Target, adenosine monophosphate-protein transferase from Ferroplasma: MEIVAVEINKPEDVNIILGYSHFIKTVEDMNEIIKTTIPGCEYAIVFSEASGDKLIRYEGNNKELIDCGIENIKKISAGHTFMILLRNAFPINILPQLKMTQELGAIFAATANPIKVILAKTENTNAVIGVADGYSPVGVETDKDKEKRRKFLRDIGYKS

Starting binder, a 69-residue minibinder: SRLAGQVEAYLTPAEQEEFARLVERARREGSEEAADEMMEIVAAQGSRHAGLLVLQLIDVIRRRYRARQ

Predicted complex (target, then binder):
Amino acid sequence: MEIVAVEINKPEDVNIILGYSHFIKTVEDMNEIIKTTIPGCEYAIVFSEASGDKLIRYEGNNKELIDCGIENIKKISAGHTFMILLRNAFPINILPQLKMTQELGAIFAATANPIKVILAKTENTNAVIGVADGYSPVGVETDKDKEKRRKFLRDIGYKS
Amino acid sequence: SRLAGQVEAYLTPAEQEEFARLVERARREGSEEAADEMMEIVAAQGSRHAGLLVLQLIDVIRRRYRARQ
Repeated sequence: MEIVAVEINKPEDVNIILGYSHFIKTVEDMNEIIKTTIPGCEYAIVFSEASGDKLIRYEGNNKELIDCGIENIKKISAGHTFMILLRNAFPINILPQLKMTQELGAIFAATANPIKVILAKTENTNAVIGVADGYSPVGVETDKDKEKRRKFLRDIGYKS
Repeated sequence: SRLAGQVEAYLTPAEQEEFARLVERARREGSEEAADEMMEIVAAQGSRHAGLLVLQLIDVIRRRYRARQ
């Protein structure tokens, strides 16, 4: 079995969510979630059917992001894989709602970092077996690092 | 850049001037001190969105600086 890494190309100011979803209504459910939760962001949703027409399905409000998503999902070439691309919005804004959709199977990555998708190639499709997200750690936080992290989260309002 | 402009929208004109100087220092020198000061100015605005934007901007600056080394 061949294992390969596929590099995902995206603009530097774009966040992605990569995952697995069971059913074609994926693009419509995610479109509803994004439009109601983060109105005014730029986004795209792309989804690979695993059977039937075997088409890449999409929704979005930004052609650059739609084209980017389609190109990346073609590289992955794995059935039931979806990608959301967000500009001026962040995965933390929608992950809870995504996880509650009927058809969602897994979230593989949610990040602004450069990523590589690790695939196992089969005869008819690929399997997403992992994602290399950003960089390996360079150390363990000190007490000073902890204090800085805690202050930042409280200052911006994620913690109290 | 687009990210820098989005962050600056949360700042007063005086803060924008200081922020722009810090961005330039971080870009030119890879200064982690400048990045920390950028974070402090923006975090003081009390906005989750602005906080996430400045982290993303700093990461972009770091990646570009590293690529030039």

The site combines exposed hydrophobic side chains (F90, F152, I156, Y158) with an acidic loop (E12, D13) and a polar patch (R87, N88). The binder covers it mainly with helix 4, while helix 1 reaches D13, R87 and N88, and helix 3 meets K148 and F152. All structures and binding outcomes here are computed, not measured. Each mutant is built on the current lead and compared with it, beginning with the starting binder.

The first mutant is S47L/L53W/R63F. Binder S47, in the loop before helix 4, grazes target I156, while L53 rests on target F90 and R63 on P114. The combination is a large predicted loss for binding. The model cannot place the mutant with confidence, so there are no new contacts to read. Tryptophan may be too bulky beside F90, though either other change could be responsible.

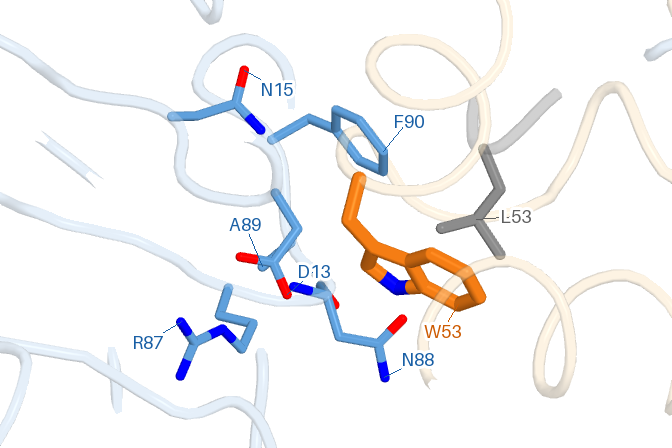
L53W laid onto the earlier pose near target N88 and F90, with the old side chain gray, the new one orange and target residues blue. Dashes in these pictures mark polar contacts in a single prediction; the text follows the consensus of the predictions, so the two can differ.

In Q6I/L52F/L55T, the outgoing binder residues touch target N88 (Q6), F90 and Y158 (L52), and F152 (L55). Relative to the current lead, this is predicted to be a much poorer binder. No reliable binding mode emerges. Both leucines lie in the hydrophobic center of the interface, where a rigid ring and a small polar side chain plausibly fit less well.

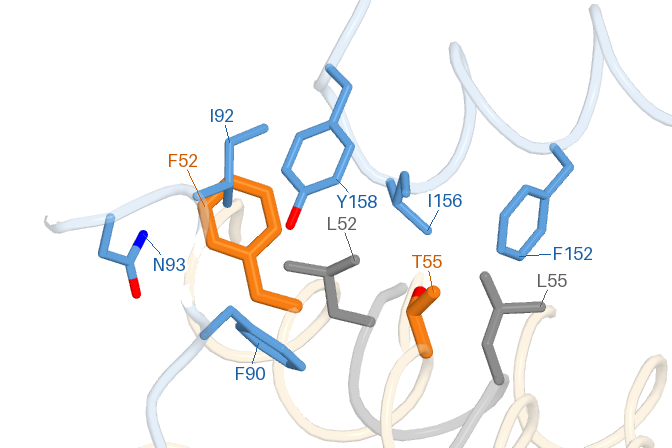
L52F and L55T with target F90, I92, F152, I156 and Y158.

Q6E/L52Y revisits binder Q6, next to target N88, and L52, against F90 and Y158. Predicted affinity is sharply diminished. Y52 keeps both aromatic partners and adds I92, but binder Q56 loses F90, and E6 sits near the like charge of target D13. Repulsion and a ring that disturbs neighboring packing are both plausible costs.

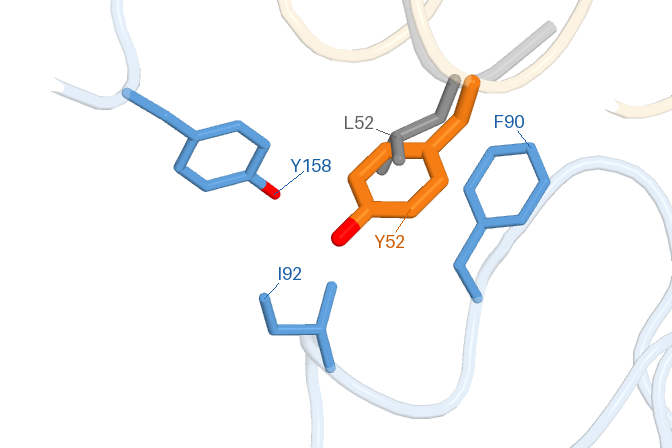
L52Y with target F90, I92 and Y158.

R63K/R66L alters the far end of helix 4, where binder R63 lies against target P114 and R66 brushes Y135. The pair is a predicted loss for binding. K63 still meets P114, while L66 finds no lasting partner. So small a contact difference does not explain the result well.

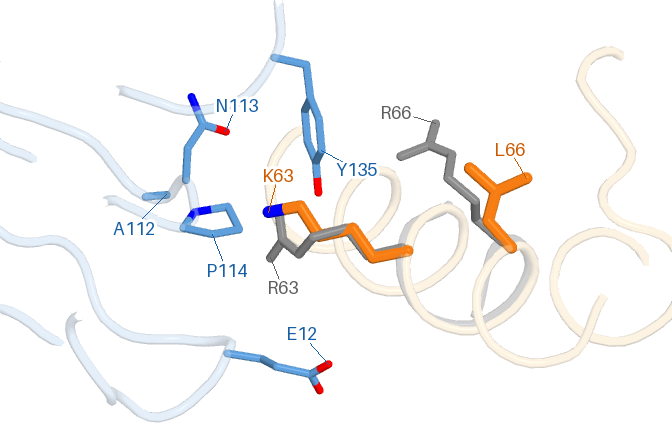
R63K and R66L with target E12, P114 and Y135.

H49N/R64N replaces binder H49, which hydrogen-bonds to target N88 and leans on N88 and F90, and binder R64, which forms a salt bridge with E12. The mutant is expected to bind far more weakly than the current lead. Its placement on the target is uncertain. Asparagine can hydrogen-bond but lacks histidine's ring surface and arginine's charge, and this mutant cannot say which matters.

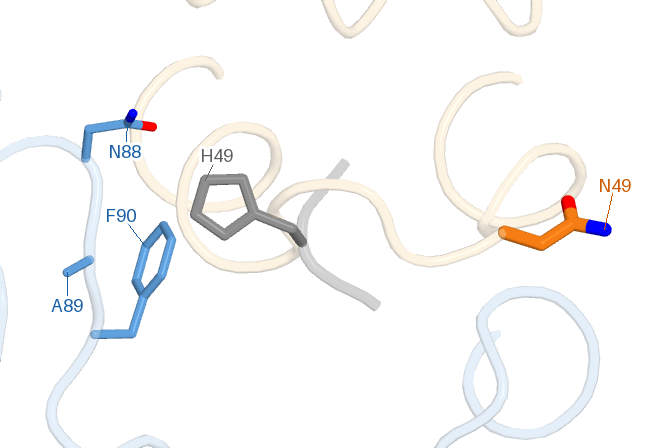
H49N laid onto the earlier pose, with target N88, A89 and F90.

In L52F/L53E/R63H, both binder leucines cover target F90, L52 also touches Y158, and R63 meets P114. Modelled affinity falls steeply. Again the complex has no dependable arrangement. A carboxylate against F90 would shed water without gaining a compensating charge, a likely penalty on top of any poor fit of F52.

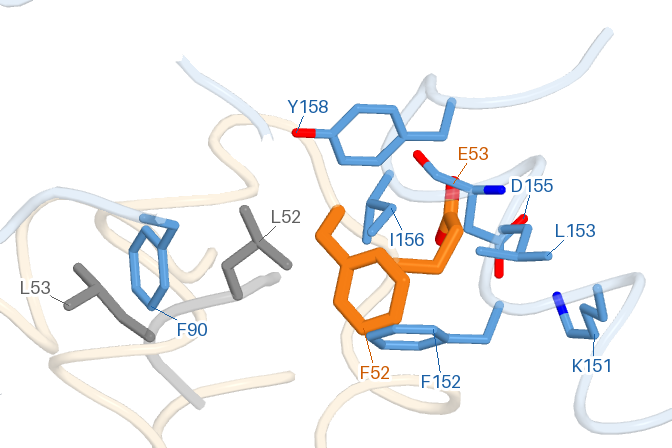
L52F and L53E laid onto the earlier pose, with target F90, F152, I156 and Y158.

Q6S/L55V shortens binder Q6, which touches target N88, and L55, which touches F152. This is a large predicted loss for binding. The model settles on no convincing complex. Both replacements may fall short of their partners, and β-branched valine also suits a helix less well than leucine.

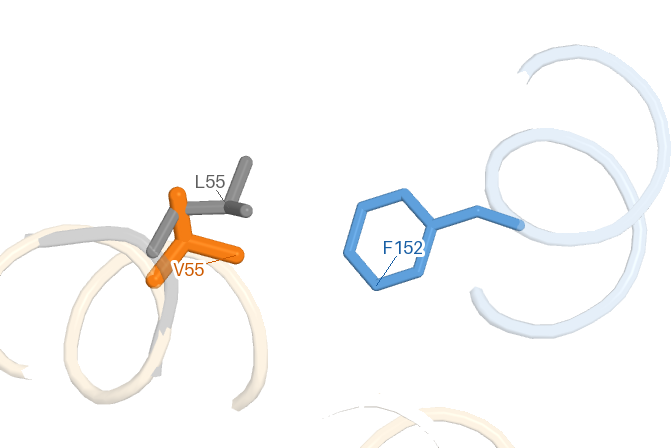
L55V laid onto the earlier pose, with target F152.

L3A/L53F/L55D changes binder leucines that contact target D13, F90 and F152, respectively. Relative to the current lead, the result is a much poorer binder in the prediction. It cannot be positioned with any certainty. Aspartate facing F152 is a natural suspect, although the smaller A3 and larger F53 may also spoil the fit.

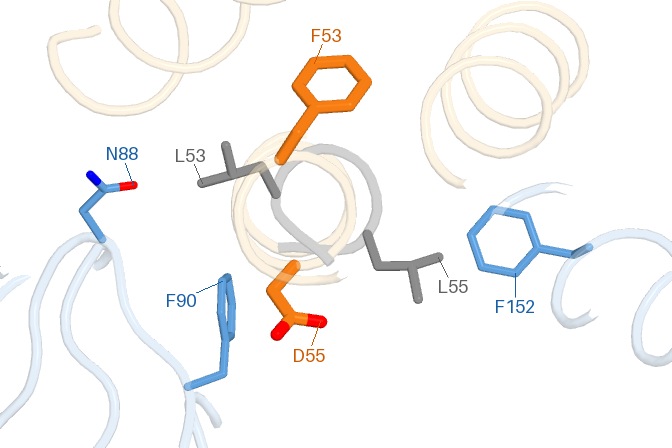
L53F and L55D laid onto the earlier pose, with target N88, F90 and F152.

Next is M39L/R48V/R63Y. Binder M39 touches target F152, and R63 touches P114. Binder R48 lies along G157 and Y158, makes a backbone-to-backbone hydrogen bond with I156, and also bonds to the G157 backbone. Predicted affinity is diminished. L39 keeps F152, Y63 adds Y135, and V48 retains everything but the G157 bond. Elsewhere, binder Q6 loses N88 and Q56 loses F90, suggesting a shift in seating that the added contact does not repay.

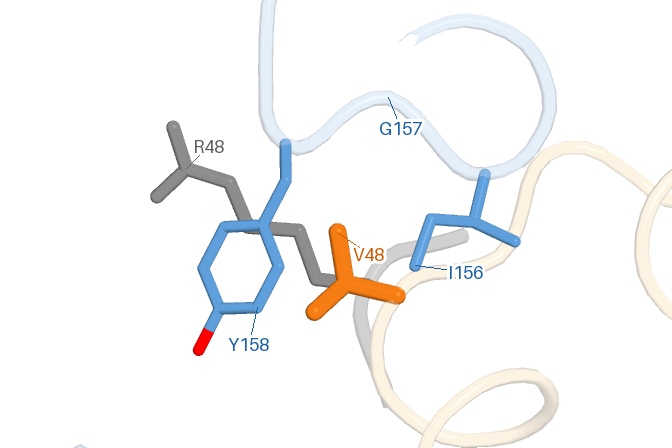
R48V with target I156, G157 and Y158.

S47N/R48K changes the entry to helix 4, where binder S47 skims target I156 and R48 engages I156, G157 and Y158. The pair is a predicted gain for binding, and it becomes the current lead. N47 still only skims I156. K48 keeps the backbone bond to I156 and lies along G157 and Y158, without the G157 hydrogen bond, which therefore looks dispensable. The contacts do not explain the gain. Asparagine may cap the helix well, or lysine may fit more easily, but neither is tested alone.

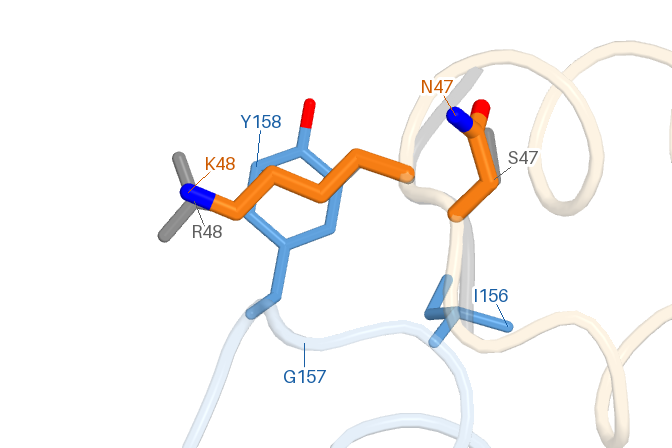
R48K and S47N with target I156, G157 and Y158.

R2Y/H49L replaces binder R2, which pairs with target D13 and lies against the like-charged R87, and binder H49, which touches F90 and now bonds to both the side chain and backbone of N88. The mutant is predicted to be a far poorer binder than the current lead. Y2 makes only glancing contact with D13, L49 keeps just F90, and binder Q6 loses N88. Hydrophobic surface apparently cannot replace the salt bridge and hydrogen bonds on this polar side of the site.

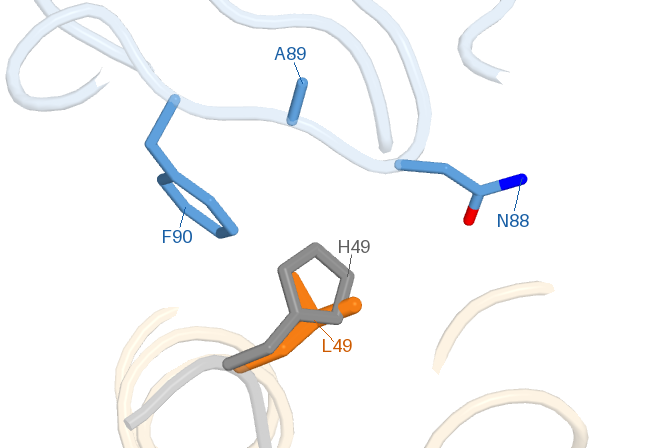
H49L with target N88, A89 and F90.

In L3F/R63K/R64K, binder L3 starts against target D13, R63 against P114, and R64 in a salt bridge with E12. Computed affinity is greatly diminished. The lysines preserve the P114 contact and the salt bridge, and F3 reaches both E12 and D13. However, binder Q56 leaves D13 and F90 and bonds to N15, while Q6 loses N88. The larger F3 may displace its neighbors, though K63 also appeared in an earlier loss.

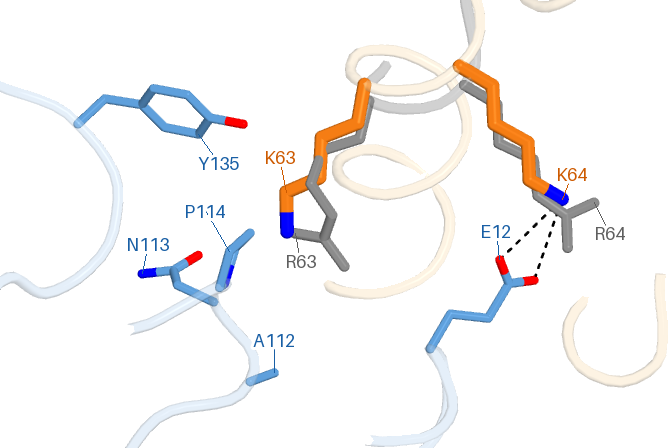
R63K and R64K with target E12, P114 and Y135.

L52E/R64S changes binder L52, against target F90 and Y158, and R64, paired with E12. This is a large predicted loss for binding. The prediction offers no trustworthy placement. Burying glutamate against two aromatic rings is probably the main cost, although the salt bridge is removed too.

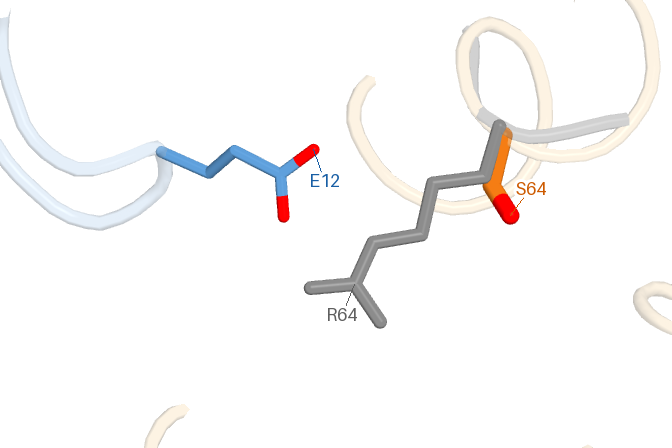
R64S laid onto the earlier pose, with target E12.

E37Q/M39K/K48P involves binder E37, which has no regular target partner, M39 on target F152, and K48, backbone-bonded to I156 and lying along G157 and Y158. The mutant is expected to bind less well than the current lead. Q37 stays out of contact, K39 still reaches F152, and binder Q56 loses F90. P48 touches I156, G157 and Y158 but loses the backbone bond, since proline has no amide hydrogen to donate. That is a likely cost, as is a charge near F152.

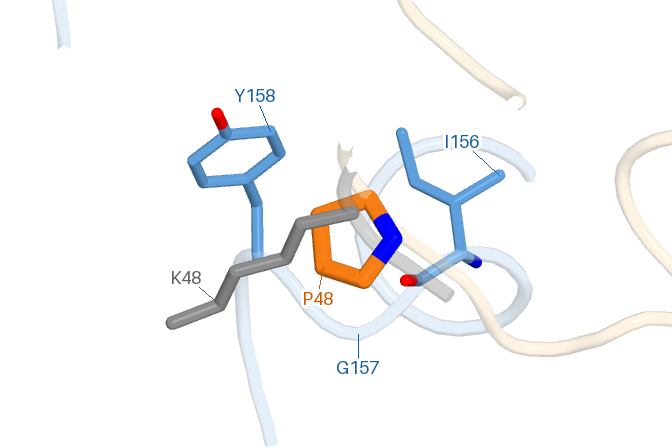
K48P with target I156, G157 and Y158.

In Q6M/E37R/R64N, binder Q6 touches target N88, E37 has no persistent contact, and R64 pairs with E12. Predicted affinity is improved, and this mutant becomes the current lead. M6 spans both R87 and N88, R37 remains off the interface, and N64 merely brushes E12. Flexible methionine may lie well along the nonpolar stem of R87, though the credit cannot be divided among the changes. The E12 salt bridge is evidently not essential here, which points toward positions 49 and 52 in the earlier H49N/R64N and L52E/R64S losses.

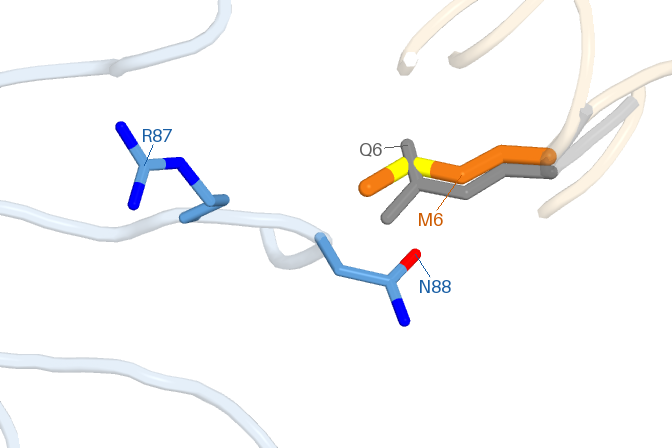
Q6M with target R87 and N88.

L3Y/L52M swaps binder L3, against target D13, and L52, against F90 and Y158. The pair is a predicted loss for binding. Both new residues keep the same partners, while binder R2 gains a salt bridge with E42 and Q56 a hydrogen bond with N15. These contacts do not account for the loss. The Q56 bond to N15 also accompanied F3, so a ring at position 3 may nudge the interface into a less favorable arrangement.

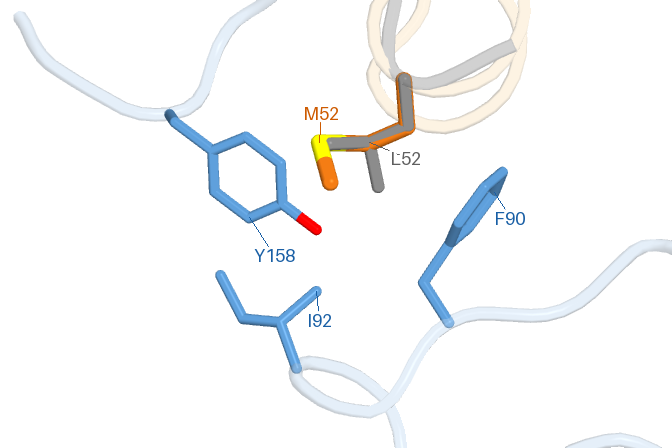
L52M with target F90, I92 and Y158.

E17R/A35L changes binder E17 in helix 2 and A35 in helix 3, neither in sustained contact with the target. Relative to the current lead, the mutant is predicted to be an equivalent binder, and it is not carried forward. Neither new side chain engages the target, which probably explains why a charge reversal and extra bulk are tolerated.

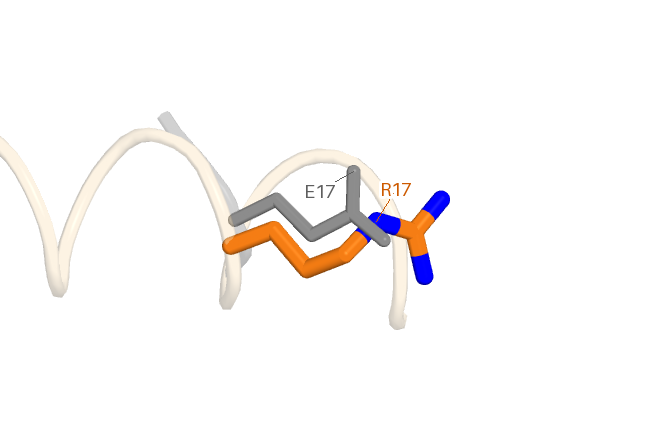
E17R, with no target residue close enough to be drawn.

R2W/K48Y replaces binder R2, which pairs with target D13 and lies on R87, and K48, which bonds to the I156 backbone and runs along G157 and Y158. Predicted affinity is sharply diminished. W2 touches D13, R87 and N88 but forms no salt bridge. Y48 keeps the backbone bond and touches I156 and Y158 but leaves G157, and binder H49 loses its bond to the N88 backbone. As with Y2, giving up the charge opposite D13 is a likely cost, and the rings may also unseat H49.

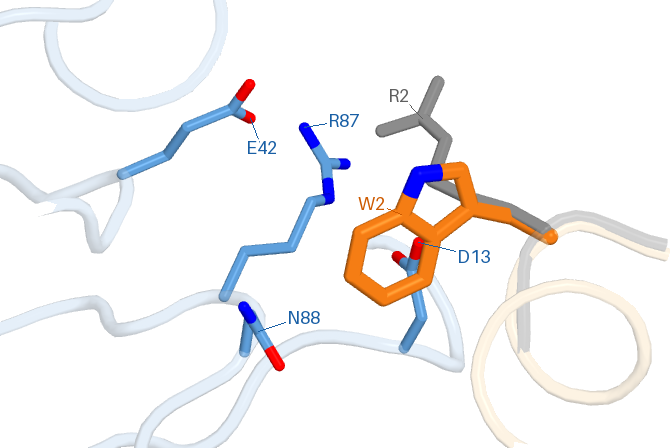
R2W with target D13, E42, R87 and N88.

The best design carries Q6M/E37R/S47N/R48K/R64N. It is predicted to bind better than the starting binder, with a confidently modelled interface.

Final sequence: SRLAGMVEAYLTPAEQEEFARLVERARREGSEEAADRMMEIVAAQGNKHAGLLVLQLIDVIRRNYRARQ

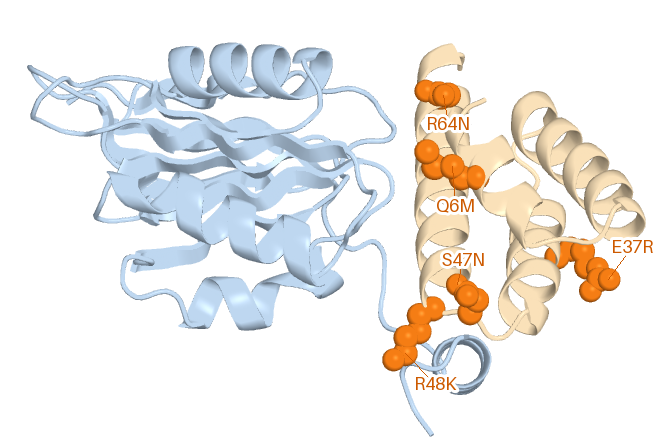
The whole final complex, with the target pale blue, the binder pale orange and the side chains that differ from the start as orange spheres.

The predictions favor an aliphatic center on helix 4: binder L52 against target F90 and Y158, L53 against F90, and L55 against F152, supported by M39 and A43. Every mutant that alters one of these leucines fares worse, whether the replacement is aromatic, acidic, smaller or methionine, though each also carries other changes.

Around that center, they favor specific polar partners: binder R2 for target D13, D36 for K148, H49 for N88, and Q56 bonded to the E12 backbone while staying against F90. Position 48 does best as lysine following N47, with its backbone amide free to bond to I156. Flexible methionine suits position 6 beside R87 and N88. L3 on D13 and R63 on P114 and Y135 are best retained, whereas position 64 can do without its salt bridge.

The predictions disfavor charges on the aromatic patch, an acid near D13, proline at position 48, and rings at positions 2 and 3. Added contacts often accompany a worse prediction, especially when H49 or Q56 loses its own.